# Side-chain choices in a minibinder for tryptophan 2,3-dioxygenase

Target, tryptophan 2,3-dioxygenase: MTLSYGSYLKVDELLDLQQPLSQPRHHDEMLFIIIHQVYELWFKQLLHEVDATMAALDRDDLLRVAKHFRRIHAIQRLLEQQVDILETMTPQEFNQFRDNLNPASGFQSVQFRELEFACGVRRTDLMRRIELGDAQRARLERRSNEPSLYDQVKSLLARRGFAVATSEELVESYRQIYTNESQNYDLYLLLEDLIEFDERFLLWRGRHVRMVERMIGQKIGTGGSPGARYLESTLAHRFFPELWDVRTYLGSGAYA

Starting binder, 64 residues: SLSDEEIAAAGVWAAFFGKEILIEYMTDNGVSDEEFNKFMSDFKSYNESKDYKELQKLIIKLLS

The site is largely helical. It includes the target's hydrophobic Phe32, Phe94 and Met215, a loop around Gly106, and arginines such as Arg113 and Arg129. The binder has three helices and meets the site mainly through the first.

All structures and binding effects here are computed from models, not measured. Each variant is made from the reference, the best design so far, and compared with it.

## The first helix and the arginine-rich edge

Binder Phe16 rests against the target's Phe32, Phe94 and Leu101. Does F16Y reduce the binder's hold?

No, the predicted hold becomes far firmer, and this variant becomes the reference. Tyr16 hydrogen-bonds to target His36 and lies against Gly106 and Phe107, pairing backbones with the latter. The hydroxyl plausibly gives the ring a polar anchor in a largely hydrophobic pocket.

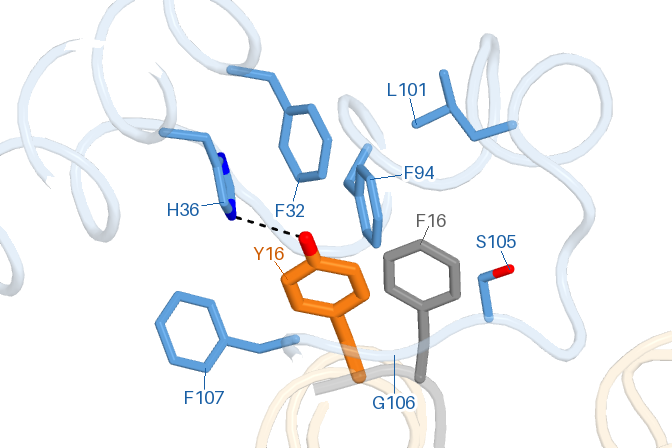
F16Y, with the old side chain gray, the new one orange, and target residues including Phe32, His36 and Phe107 blue. The close-ups each come from a single predicted structure, whose polar contacts are dashed; the discussion ignores those that don't recur across predictions.

Binder Asp28 forms a salt bridge with target Arg123 and a hydrogen bond with Tyr230, while binder Glu48 grazes target Asn102. Might D28W with E48Y be expected to bind more poorly?

Yes, far poorer binding is expected. No reliable bound arrangement emerges, so contacts cannot explain the loss, and neither replacement can be singled out.

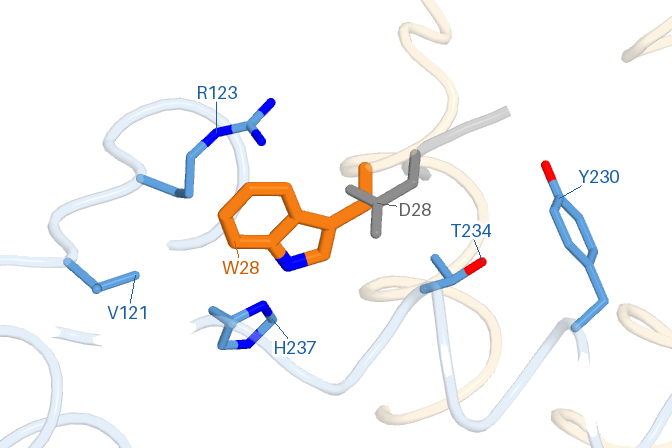
D28W beside target Arg123, Tyr230 and His237.

Binder Phe36, on the second helix, leans on target Arg129. True or false: the F36I variant binds less tightly than the reference?

True, it is predicted to bind far less tightly, and its placement is uncertain. A flat aromatic ring may support the arginine in a way that branched isoleucine cannot.

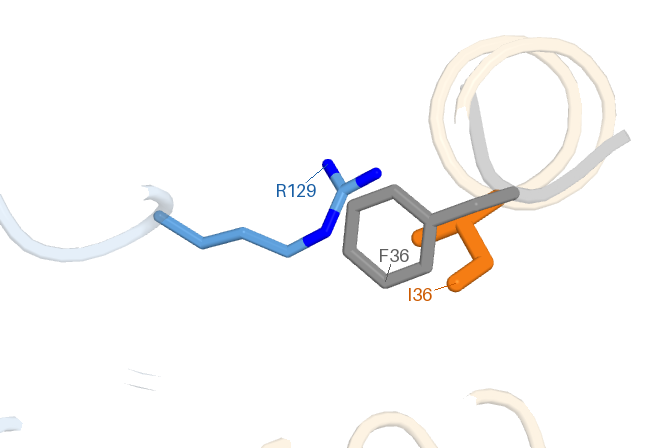
F36I beside target Arg129.

Binder Asp33 makes salt bridges to target Arg128 and Arg129. How does D33Q affect the bound state?

The modelled bound state is destabilised. Gln33 hydrogen-bonds to target Arg129, but both salt bridges disappear, suggesting that this arginine pair favors a negative charge over mere polarity.

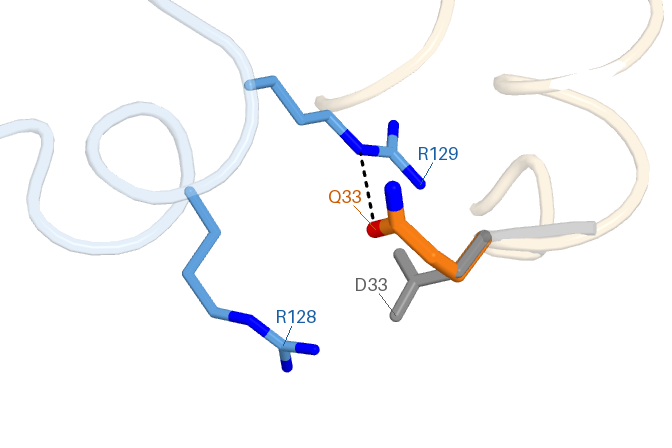
D33Q with target Arg128 and Arg129.

## The aromatic pocket and its flanks

Binder Tyr16 hydrogen-bonds to target His36, and binder Glu20 pairs with target Arg113. Is Y16F with E20D a good or bad idea for binding?

A bad idea; predicted binding drops. Phe16 loses the hydrogen bond to the histidine, and the shorter Asp20 scarcely reaches the arginine. Either loss could contribute.

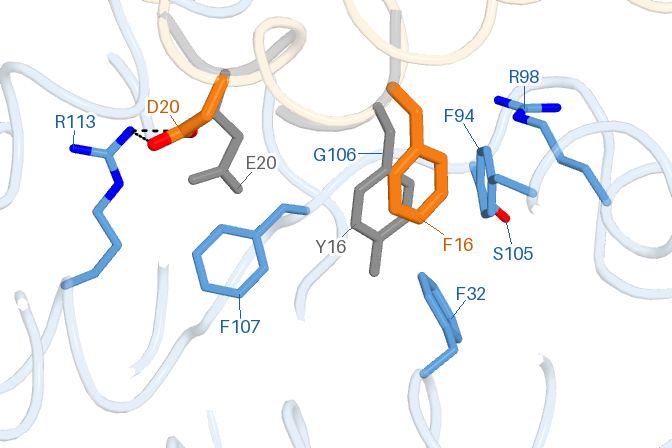
Y16F and E20D among target Phe32, Phe94, Phe107 and Arg113.

Binder Tyr16 sits among target Phe32, His36 and Phe94, while the binder's terminal Ser64 brushes target Pro226. Is Y16W with S64D an upgrade or a downgrade?

A predicted upgrade, and both replacements enter the reference. Trp16 retains the hydrogen bond to target His36 and also reaches Arg98, Leu101, Ala104 and Ser105. Asp64 finds no lasting partner. The larger ring may fill the pocket better, although this pair alone cannot assign the credit.

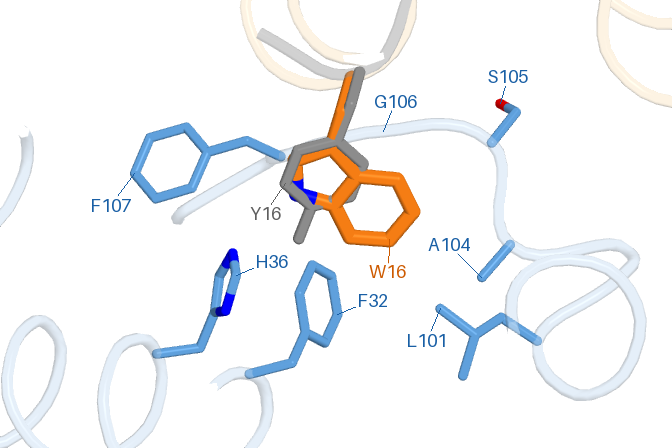
Y16W with target His36, Leu101, Ala104 and Ser105.

Binder Tyr25 lies against target Gly227 and Tyr230. Does Y25S loosen the hold?

No, the computed hold is about the same, and the reference keeps Tyr25. Serine still touches target Tyr230 and hydrogen-bonds to its backbone, perhaps compensating for the missing ring.

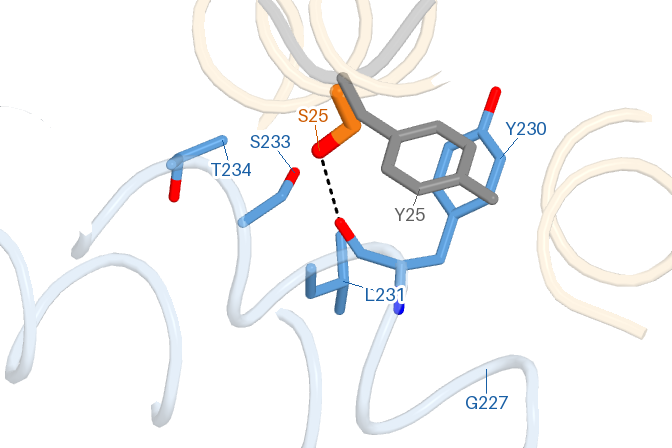
Y25S near target Gly227, Tyr230 and Leu231.

Binder Val12 contacts target Pro91 and Phe94. Might V12S be expected to bind more poorly?

No; it is expected to bind better, and it becomes the reference. Ser12 hydrogen-bonds to target Asn95, and binder Trp13 gains contact with target Thr90 and Pro91. A small polar residue seems to suit the asparagine while letting its bulky neighbor settle.

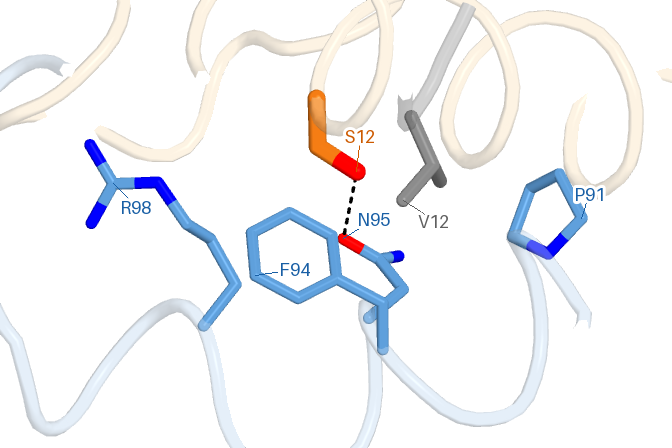
V12S with target Pro91, Phe94 and Asn95.

## The charged rim and the adjoining core

Binder Asp28 pairs with target Arg123 and hydrogen-bonds to His237, while binder Phe36 rests on target Arg129. True or false: D28F with F36Q binds less tightly than the reference?

True, predicted binding is weaker. Phe28 meets target Glu232, Ser233 and Ala236 instead, and Gln36 hydrogen-bonds to target Arg129. These contacts apparently fail to repay the lost salt bridge and aromatic packing, though each replacement's share is unknown.

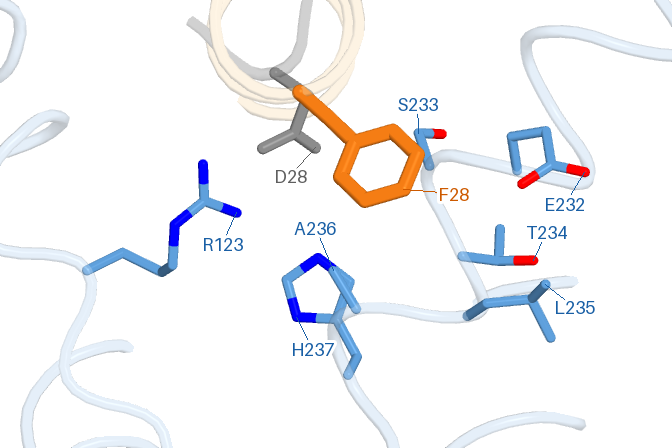
D28F among target Arg123, Glu232, Ser233 and Ala236.

Binder Ala15 only skims target Ser105 and Gly106. What is the impact of A15L on the bound state?

The modelled bound state is strongly destabilised. Leu15 makes little contact itself, while binder Trp13 loses touch with target Thr90 and Met215. The added bulk may disturb neighboring packing, but the contacts do not fully explain so large a drop.

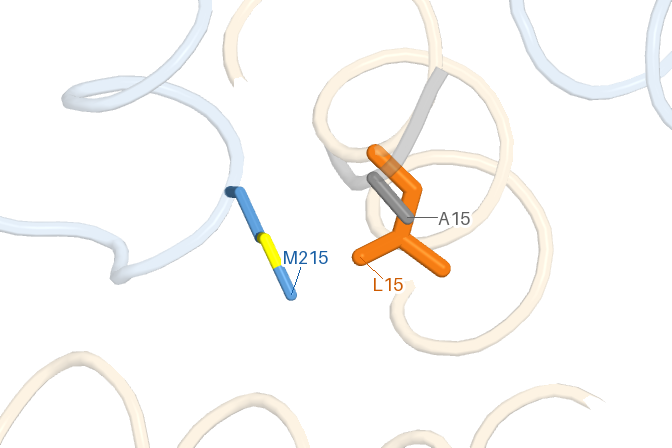
A15L near target Met215.

Binder Lys50, in a loop, forms a salt bridge with target Asp99. K50Y: good idea or bad idea for binding?

Neither, really. Predicted binding holds steady, and Lys50 stays. Tyr50 lies against target Asp99 and Asn102, so the salt bridge may be dispensable or offset by this packing.

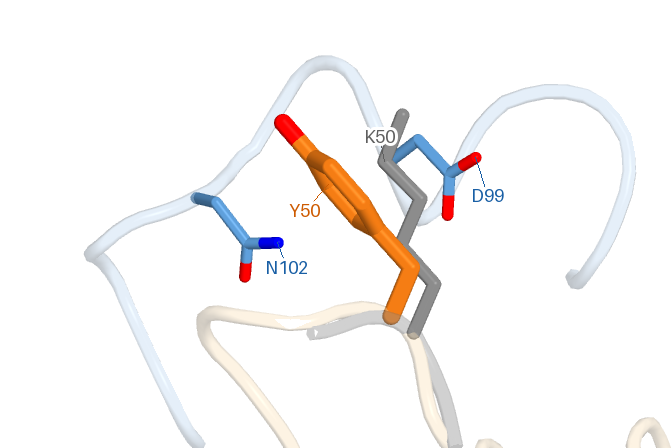
K50Y beside target Asp99 and Asn102.

Binder Glu20 pairs with target Arg113, and binder Asp33 with target Arg128 and Arg129. Is E20Y with D33F an upgrade or a downgrade?

A large predicted downgrade, with no trustworthy placement of the binder. Removing acidic partners from both arginine sites is a likely cause, although the added bulk could also matter.

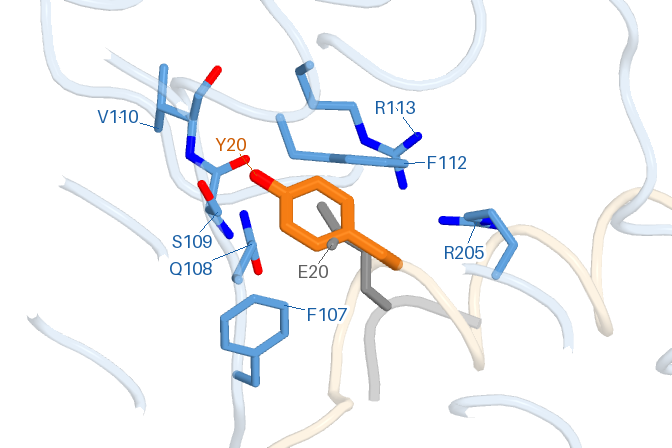
E20Y, with the variant laid onto the reference's pose, near target Gln108, Arg113 and Arg205.

Binder Trp16 spans the pocket from target Phe32 to Leu101 and Ala104, and hydrogen-bonds to His36. Does W16Y reduce the hold?

Yes, the predicted hold is reduced. Tyr16 gives up target Arg98, Leu101, Ala104 and Ser105, and here touches His36 without a hydrogen bond. Because binder Asp64 remains, this comparison isolates tryptophan's advantage, which probably comes from filling the pocket more fully.

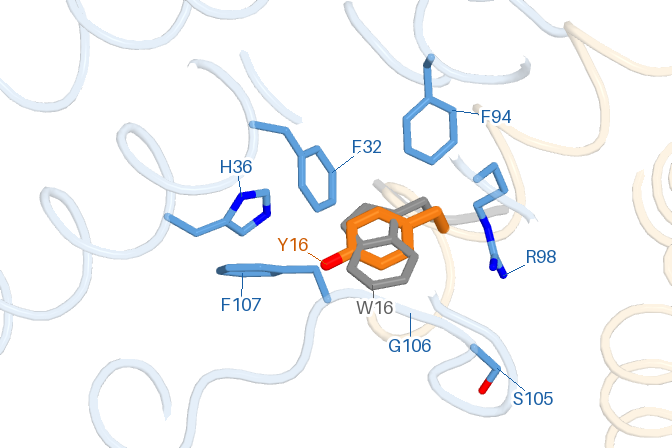
W16Y among target Phe32, His36, Arg98 and Ser105.

Binder Trp13 nestles against a target patch including Leu86, Met89, Pro91, Phe94 and Met215, while binder Lys50 pairs with target Asp99. Might W13K with K50E bind more poorly?

Yes, much poorer binding is expected. Lys13 hydrogen-bonds to the backbone of target Met89 but keeps packing only against Phe94. Glu50 pairs with target Arg98 while sitting near the like-charged Asp99. Lost hydrophobic packing and charge repulsion could both play a part.

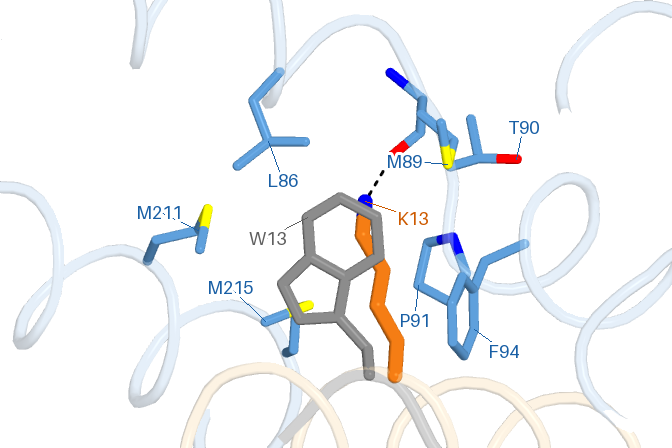
W13K with target Leu86, Met89, Phe94 and Met215.

## Around the target's Leu231 and His36

Binder Asp28 pairs with target Arg123 near the like-charged Asp125, and binder Leu63 touches target Gly227 and Leu231. True or false: D28N with L63F binds less tightly?

False; computed binding is roughly equal, and neither replacement is kept. Asn28 hydrogen-bonds to target Arg123, while Phe63 meets target Ile216, Ile220 and Leu231. Each may preserve enough of the original chemistry, or their effects may cancel.

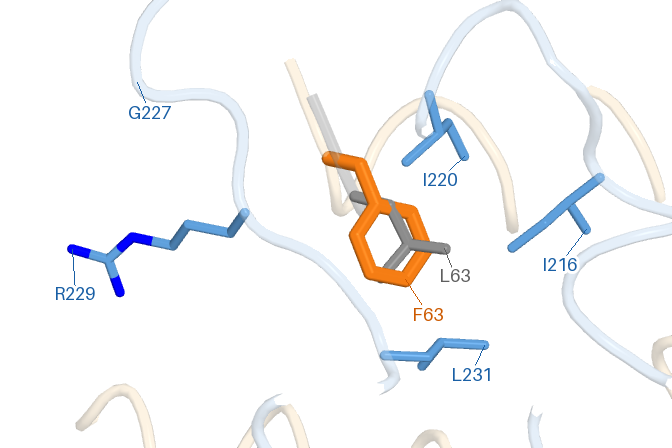
L63F beside target Ile216, Ile220 and Leu231.

Binder Ile21 sits against target His208, Val209 and Leu231. How does I21T change the bound state?

Its predicted stability is essentially unaltered, so Ile21 stays. Thr21 instead touches and hydrogen-bonds to target Tyr230, possibly an even trade for the hydrophobic contacts.

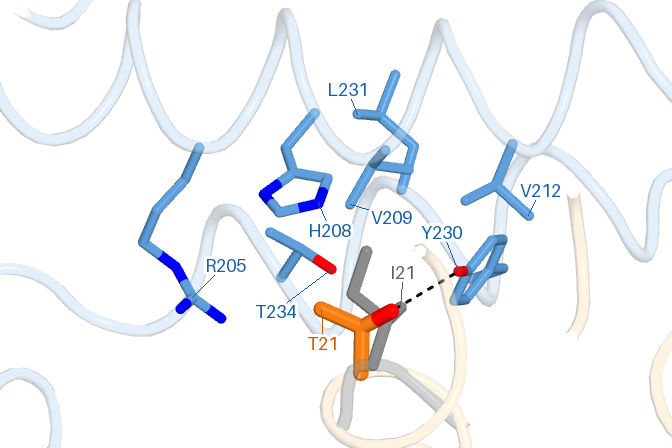
I21T among target His208, Val209, Tyr230 and Leu231.

Binder Phe17 contacts target Phe32, His36, Leu86 and Met211, and binder Glu20 pairs with target Arg113. Is F17Y with E20Q a good or bad idea?

Neither; modelled binding stays about level, and the reference stands. Tyr17 gains a hydrogen bond to target His36 as binder Trp16 loses its own, and Gln20 hydrogen-bonds to target Arg113. The variant seems to exchange interactions without a net gain.

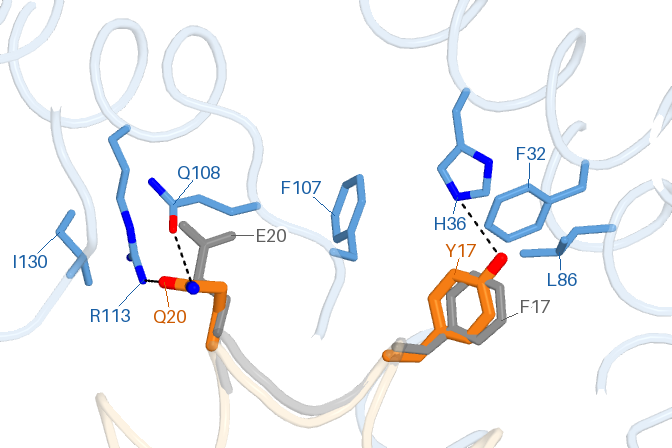
F17Y and E20Q with target His36, Leu86, Gln108 and Arg113.

## The interface as a whole

The best design carries V12S, F16W and S64D. It is predicted to bind far better than the start, with a confidently modelled interface.

Its sequence: SLSDEEIAAAGSWAAWFGKEILIEYMTDNGVSDEEFNKFMSDFKSYNESKDYKELQKLIIKLLD

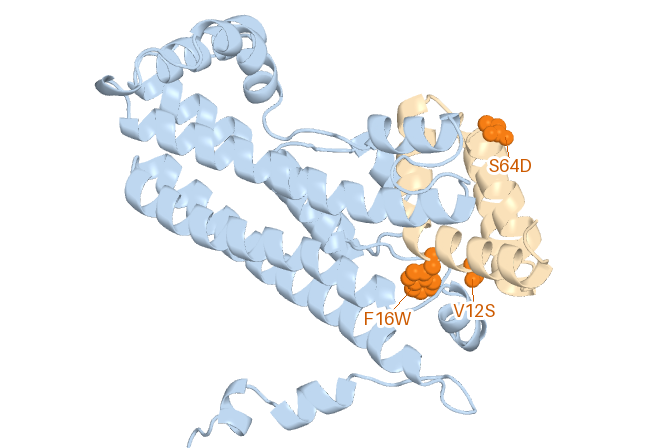
The final complex, with the target pale blue, the binder pale orange, and side chains that differ from the start as orange spheres.

The predictions favor an aromatic core on the binder's first helix. At position 16, tryptophan outranks tyrosine, which outranks phenylalanine, suggesting a large ring able to hydrogen-bond to target His36. Binder Trp13 and Phe17 cover the adjacent hydrophobic surface, though neither is varied alone. Small residues are favored beside this core: serine at 12, facing target Asn95, and alanine at 15.

At the target's arginines, the predictions favor an acid at binder position 33 and an aromatic ring at 36. Binder Glu20 and Asp28 also suit this region, although amides of matching length are tolerated in paired replacements. Binder positions 21, 25, 50 and 63 accept the alternatives seen in the neutral variants, and Asp64 has no demonstrated benefit of its own.

The predictions argue against leucine at binder position 15, removing the charge at 33 and losing the ring at 36. With less certainty, because the evidence comes from pairs, they also disfavor lysine at 13, a shortened or aromatic residue at 20, a bulky ring at 28, and an acid at 50 beside the target's Asp99.